# Side-chain changes in a minibinder against an HNH nuclease domain-containing protein

The target, an HNH nuclease domain-containing protein or one domain of it: MVTQQRLKELFKYLPETGEFIRLIDIANQKAGSVAGYERDGYLVIGVDSTKEYAHRLAFLYMEGYMPEEVDHKDRDGLNNKWDNLRKSTSKQNKQNRKIPNKSGYSGISWNKQRQKWYVRIQGVYGGVFNYEDLSLAIKKANNLRVQKQGDFARLEEFQGTIPSLEELNK

The starting design, a helical minibinder of 78 residues: MSPEERADMMQQLEFDLVPDMLEALEKMKGESDAAIIAAFEAINQSILEKNDLTAAEKQELRDYSVSVTNYLIAEKNQ

Here is the predicted structure of the unmutated complex.
Amino acid sequence: MVTQQRLKELFKYLPETGEFIRLIDIANQKAGSVAGYERDGYLVIGVDSTKEYAHRLAFLYMEGYMPEEVDHKDRDGLNNKWDNLRKSTSKQNKQNRKIPNKSGYSGISWNKQRQKWYVRIQGVYGGVFNYEDLSLAIKKANNLRVQKQGDFARLEEFQGTIPSLEELNK
Amino acid sequence: MSPEERADMMQQLEFDLVPDMLEALEKMKGESDAAIIAAFEAINQSILEKNDLTAAEKQELRDYSVSVTNYLIAEKNQ
């Protein structure tokens, strides 16, 4: 079992970036390098002879224990910034949790009853859009992001495909 | 209720608010903006009264209701 003490001997966790920086050379792993590799949308870090999710290690580092479940507030499993992590229950984190945003784009949700895309960015309603108009919904969400965040807004580009109605209506 | 469960509840209440306001708007064609806004406020007030919400959650839902109201009134008047 990994201890907080051992973790701090091997790594420096940067809460503002979510990165774990190696402190010592071990085998082919160089001090100063960023630790971890992606597995199924999450970052995994090897610690001695074990492997563990970075988001769980972040809690061990900062609070001295590993909670049963850790959740990413923005639903991006690679974003391990400290302010993006929270404890959650198995009920909210597992198979009965809501499927990640079915559109694939932040702030755009599918309403099964209305069969429409709904846009909401940072508490601002952006309207509804027909199924075929996902690209327009994305544009609206980006416009709202610019209005709220200015030139530093992180915009999302349409990836060229719309999720199938079969998948959206499951 | 956990913080995550409360966040999910709030998301659902905000999601349910919009269809109710759209339905009211359809039924109130020809009414003044003031009458429509009053109907929207009544819809939101009903949600606030029927749910056990914190003061912060009530304020979040009020702010969202204002955002939806402003959008729908602006769209109606185009």

The site lay on the target's strands and loops between Ser109 and Val128, a stretch of mixed polar, basic and aromatic residues. All structures and changes in binding described here were computed, not measured.

## Trial 1: Glu60Gln

Glu60Gln removed a charge from helix 3 of the starting design, which had no reliable pose from which to read contacts. The variant was predicted to bind about as well as the start and was not kept. Gln60 only grazed target Arg120.

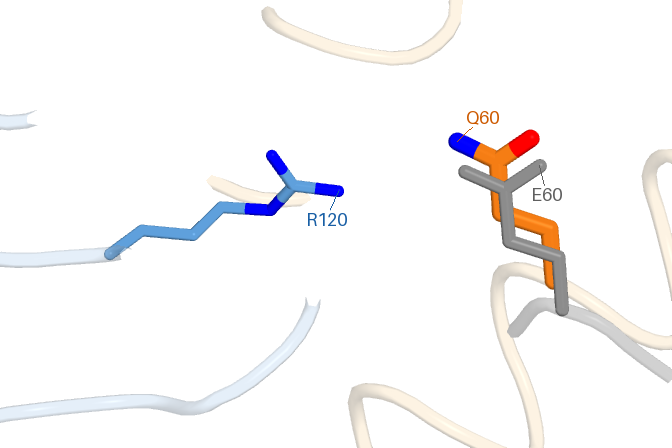
Glu60Gln near target Arg120, with the old side chain gray, the new one orange and target residues blue. These views use one predicted model apiece and draw its polar contacts as dashes; the description keeps to bonds found in a majority of the models.

## Trial 2: Asp8Glu

Asp8Glu lengthened an acidic side chain on helix 1, again with no earlier contacts to go by. It made little difference to predicted complex formation and was set aside. Glu8 found no lasting partner.

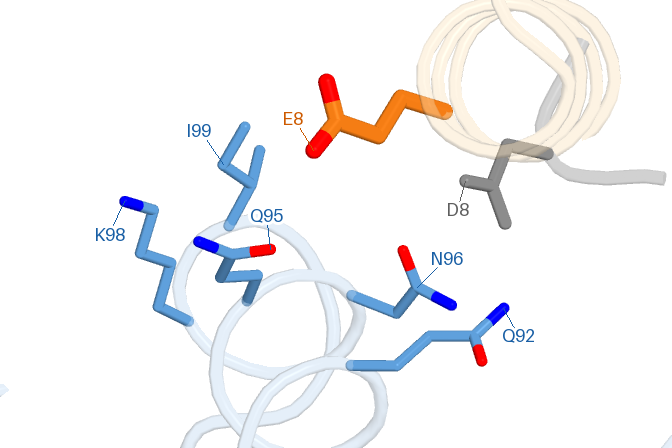
Asp8Glu with target Gln92, Gln95, Asn96, Lys98 and Ile99.

## Trial 3: Phe15Met and Leu22Asp

These changes replaced two hydrophobic residues on helix 1 of the still unplaced starting design. Together they raised predicted affinity, and the variant became the running best. The binder now had a defined pose, with Met15 against target Asn111 and Tyr118, while Asp22 made no consistent contact. Neither change was tested alone, so the contact did not establish Met15 as the cause.

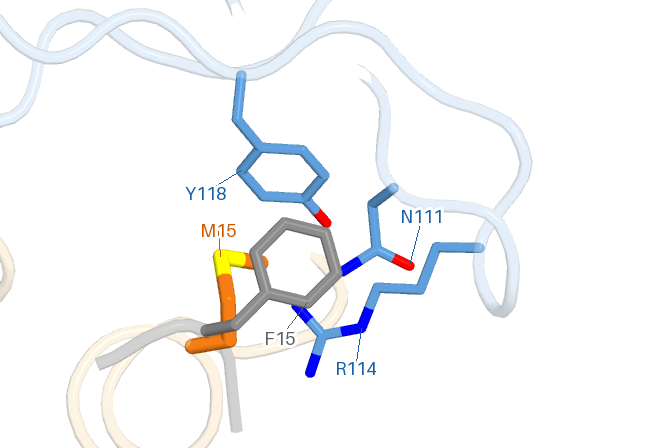
Phe15Met with target Asn111, Arg114 and Tyr118, the two designs superimposed.

## Trial 4: Val18Trp, Pro19Gln and Met21Ile

On helix 1, Val18 had rested on target Tyr118 and Tyr125, and Met21 on the latter. Val18 and Pro19 had also made backbone hydrogen bonds to target Arg114. The triple variant was modelled as a far looser binder than the running best and was dropped. It had no reliable pose. Tryptophan may have been too large to fit against the tyrosines, though the other changes could have contributed.

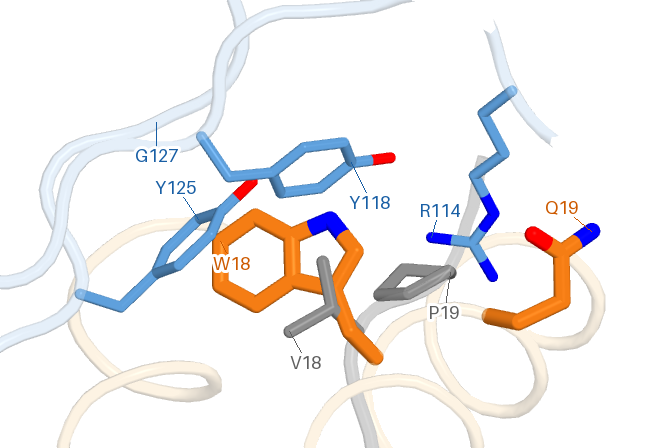
Val18Trp and Pro19Gln with target Arg114, Tyr118, Tyr125 and Gly127, the two designs superimposed.

## Trial 5: Pro19Asp

Pro19 had engaged target Arg114 only through a backbone hydrogen bond. The Pro19Asp variant was predicted to bind better and was carried forward.

Asp19 hydrogen-bonded to target Asn111 and Tyr118 and lay against target Arg114, forming a salt bridge. The pose shifted, and binder Asp22 paired with that arginine too. Binder Pro3 left target Tyr37, binder Glu14 lost its salt bridge to target Arg39, and binder Val18 lost its backbone bond. A carboxylate that could both accept hydrogen bonds and pair with arginine probably outweighed those losses. Removing a proline may also have steadied the helix.

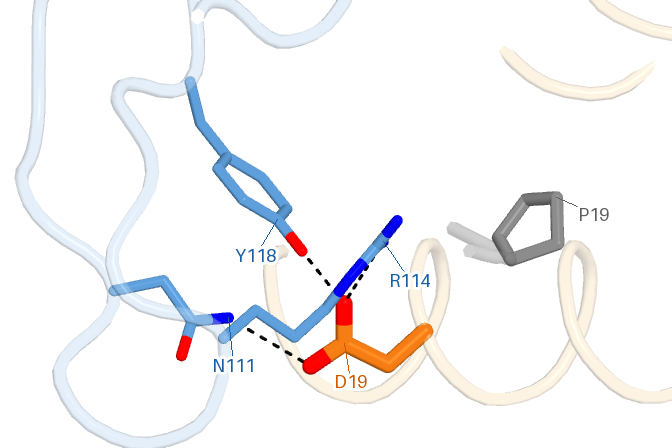
Pro19Asp with target Asn111, Arg114 and Tyr118.

## Trial 6: Val18Tyr and Asp19Asn

Val18Tyr enlarged the residue lying on target Tyr118 and Tyr125, and Asp19Asn neutralized the one paired with target Arg114. The predicted consequence was a large loss of binding, and neither was kept. No dependable pose remained. Crowding at position 18 or loss of the salt bridge could each explain it.

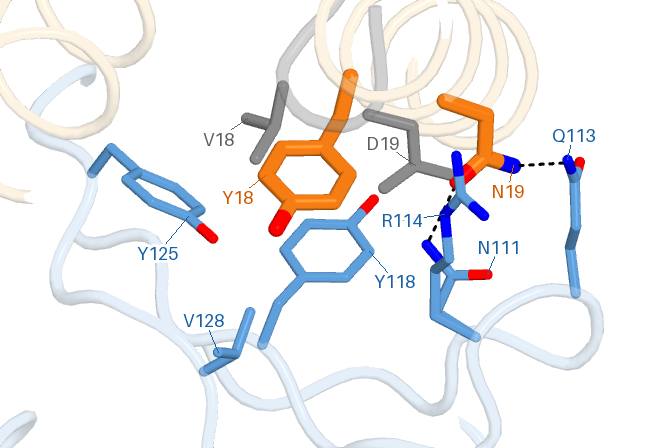
Val18Tyr and Asp19Asn with target Asn111, Arg114, Tyr118 and Tyr125.

## Trial 7: Glu14Ala and Tyr64Glu

Binder Glu14 had formed a salt bridge with target Arg120, and Tyr64, on helix 3, had leaned on target Arg120, Gly123 and Tyr125. Relative to the running best, the pair sharply lowered computed affinity and was discarded. The binder could no longer be placed with confidence. Both changes removed partners of the same arginine, and glutamate was probably a poor substitute for an aromatic packing surface.

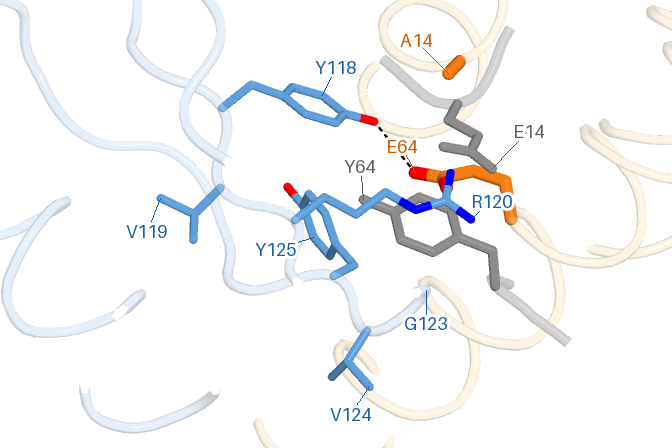
Glu14Ala and Tyr64Glu with target Tyr118, Arg120, Gly123 and Tyr125.

## Trial 8: Glu4Leu and Val18Ser

Glu4, early in helix 1, had no regular partner, whereas Val18 had touched both target tyrosines. The resulting binder was predicted to be looser, so the running best stood.

Leu4 was also unengaged, and Ser18 reached target Tyr125 but not Tyr118. In the shifted pose, binder Asp19 gained packing against target Tyr118, and binder Asp22 lost its salt bridge. Small, polar serine likely covered the rings less well than valine, although its effect was not isolated.

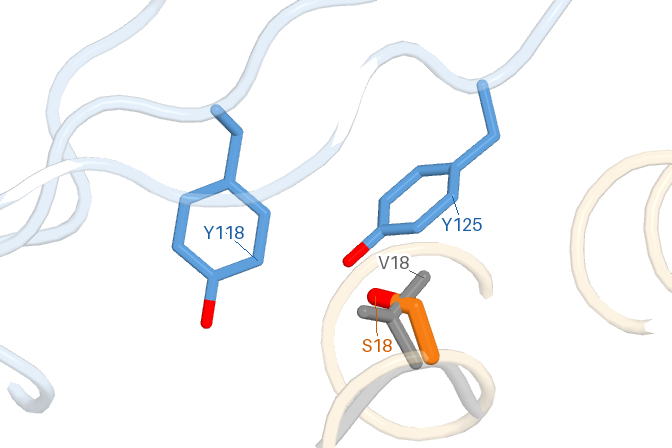
Val18Ser with target Tyr118 and Tyr125, the two designs superimposed.

## Trial 9: Asp8Glu and Met15Phe

Binder Asp8 had made no stable contact, and Met15 had sat against target Asn111 and Tyr118. This variant was predicted to bind far better and became the running best.

Phe15 spread across target Ser109, Trp110, Asn111 and Tyr118, while the pose shifted and binder Tyr64 left target Gly123. Glu8 stayed unengaged and had made little difference in trial 2, so the broad, rigid ring was the likelier cause. Since this restored the starting residue, it also suggested that Leu22Asp had driven the gain in trial 3, for reasons the contacts did not reveal.

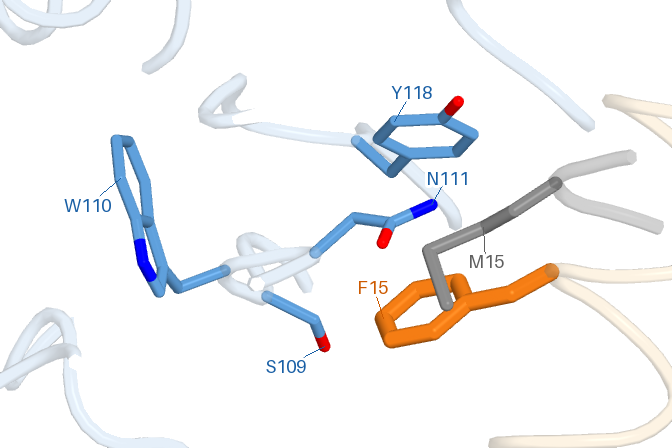
Met15Phe with target Ser109, Trp110, Asn111 and Tyr118.

## Trial 10: Glu8Phe and Ser67Leu

Binder Glu8 had no steady partner, but Ser67, on helix 3, had hydrogen-bonded to the backbone of target Tyr125. The computed effect on complex formation was a large loss, and both changes were dropped. No convincing pose emerged. Leucine's side chain cannot make that bond and may have crowded the strand, though Phe8 could have shared the blame.

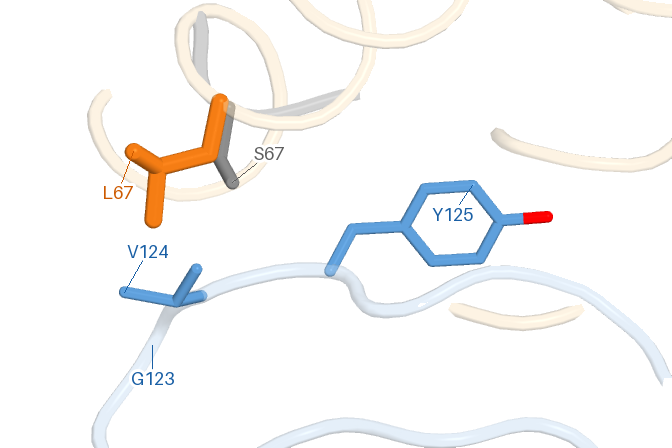
Ser67Leu with target Gly123, Val124 and Tyr125, the two designs superimposed.

## Trial 11: Glu4His, Glu14Phe and Ser67Phe

In the binder, Glu4 had been unengaged, Glu14 paired with target Arg120, and Ser67 bonded to the target backbone. Against the running best, these changes greatly lowered predicted affinity and were not kept. The pose became uncertain, plausibly because bulky rings had replaced two polar contacts.

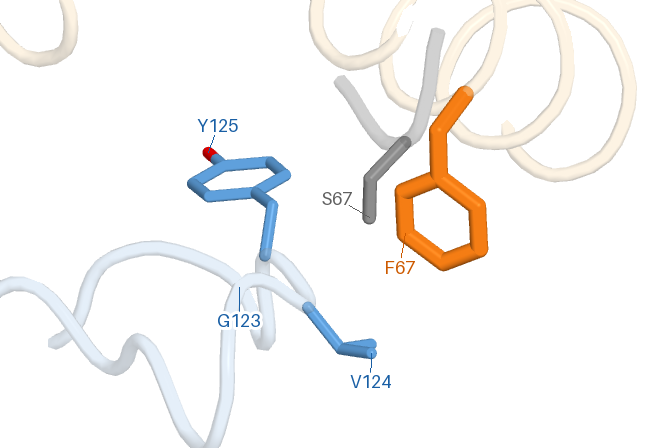
Ser67Phe with target Gly123, Val124 and Tyr125.

## Trial 12: Gln11Tyr and Asp22Glu

On helix 1, Gln11 had hydrogen-bonded to target Ser109, and Asp22 by then only brushed target Arg114. The variant was modelled as a looser binder and set aside. With the pose shifted, Glu22 formed a salt bridge to that arginine, but Tyr11 merely skimmed target Pro100 and Ser109. The new bridge apparently did not repay the lost hydrogen bond or the movement.

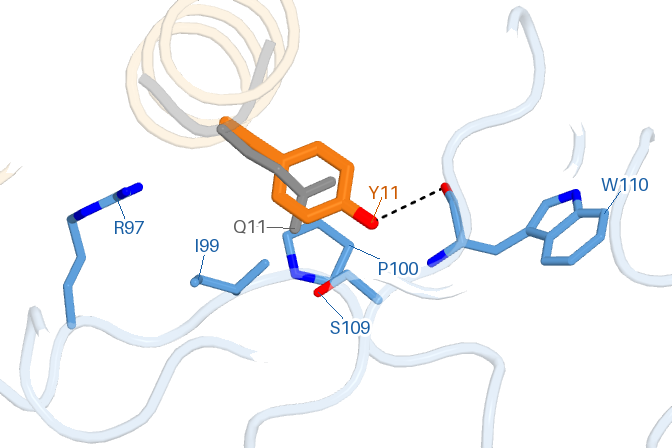
Gln11Tyr with target Pro100, Ser109 and Trp110.

## Trial 13: Glu14Ser, Glu23Asp and Gln45Arg

Binder Glu14 had lain against target Arg120 in a salt bridge, while Glu23 on helix 1 and Gln45 on helix 2 had no persistent contacts. The variant was predicted to bind better, and all three changes were carried forward.

Ser14 hydrogen-bonded to target Arg120, Asp23 formed a salt bridge with target Arg114, and binder Asp19 gained packing on target Tyr118. Arg45 found no steady partner. Adding an acid at one arginine while keeping a polar contact with the other may explain the gain, but no single change could be credited.

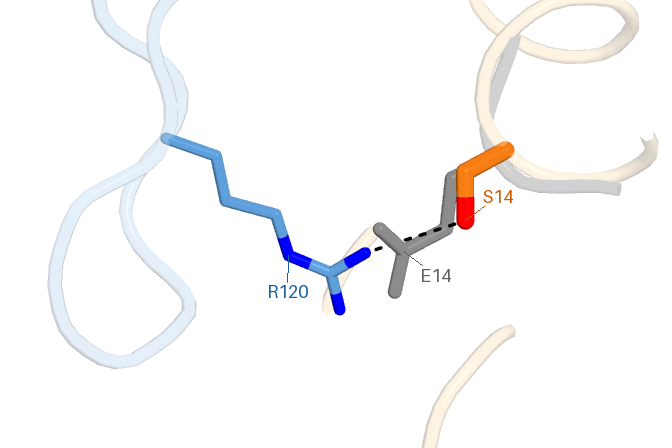
Glu14Ser with target Arg120.

## Trial 14: Asp23Tyr and Ser67Tyr

Binder Asp23 had paired with target Arg114, and Ser67 with the backbone of target Tyr125. Replacing both with tyrosine brought a large predicted loss of binding, leaving the running best unchanged. There was no trustworthy pose. The missing salt bridge may have mattered, and the result also fitted a lack of room at position 67.

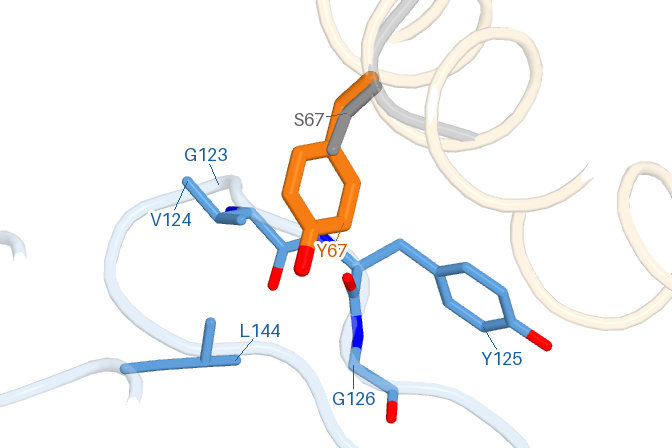
Ser67Tyr with target Gly123, Val124, Tyr125 and Gly126, the two designs superimposed.

## Trial 15: Phe15Glu

Binder Phe15 had covered target Ser109, Trp110, Asn111 and Tyr118. Compared with the running best, Phe15Glu lowered predicted affinity steeply and was rejected. Glu15 hydrogen-bonded to target Ser109 and Asn111 and still touched target Tyr118, but no longer Trp110, while binder Tyr64 regained target Gly123. The new bonds probably could not offset the lost aromatic surface and the cost of partly burying a charge.

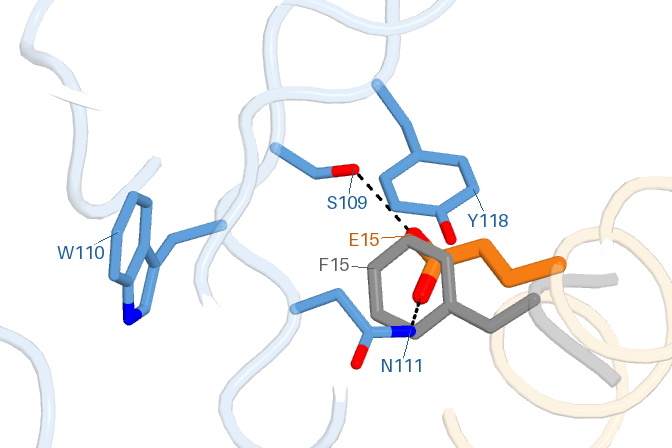
Phe15Glu with target Ser109, Trp110, Asn111 and Tyr118.

## The design with Asp8Glu, Glu14Ser, Pro19Asp, Leu22Asp, Glu23Asp and Gln45Arg

The best design overall came from trial 13. It had a confidently modelled interface and was predicted to bind far better than the start.

Its sequence: MSPEERAEMMQQLSFDLVDDMDDALEKMKGESDAAIIAAFEAINRSILEKNDLTAAEKQELRDYSVSVTNYLIAEKNQ

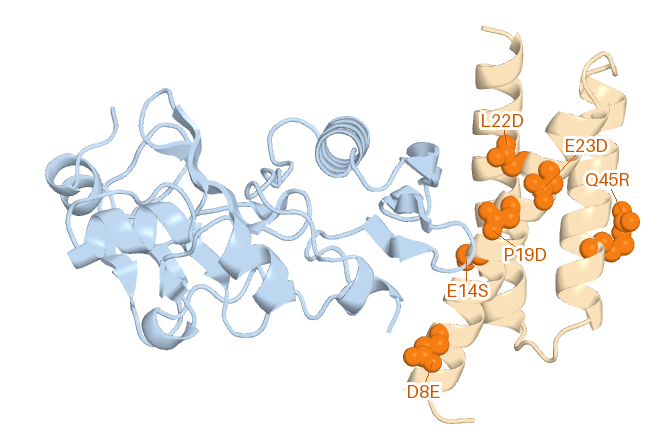
The whole complex, with the target pale blue, the binder pale orange and side chains that differ from the start as orange spheres.

The predictions favored a binder that met this target with helices 1 and 3. On helix 1, the best-supported preferences were an aromatic ring at position 15, over target Ser109, Trp110, Asn111 and Tyr118, and aspartate at 19, linking target Asn111, Arg114 and Tyr118. Combined changes pointed less directly to a compact hydrophobic residue at 18, glutamine at 11 for target Ser109, a polar partner at 14 for target Arg120, and aspartates at 22 and 23 near target Arg114.

On helix 3, the favored design had Glu60 paired with target Arg120, and Tyr64, Val68 and Tyr71 gathered around target Tyr125, whose backbone bonded to the small binder Ser67. The predictions argued most directly against an acid at 15. They also disfavored designs with bulky residues at 67, large rings or serine at 18, neutral amides at 19 or an acid at 64, although those changes always came with others.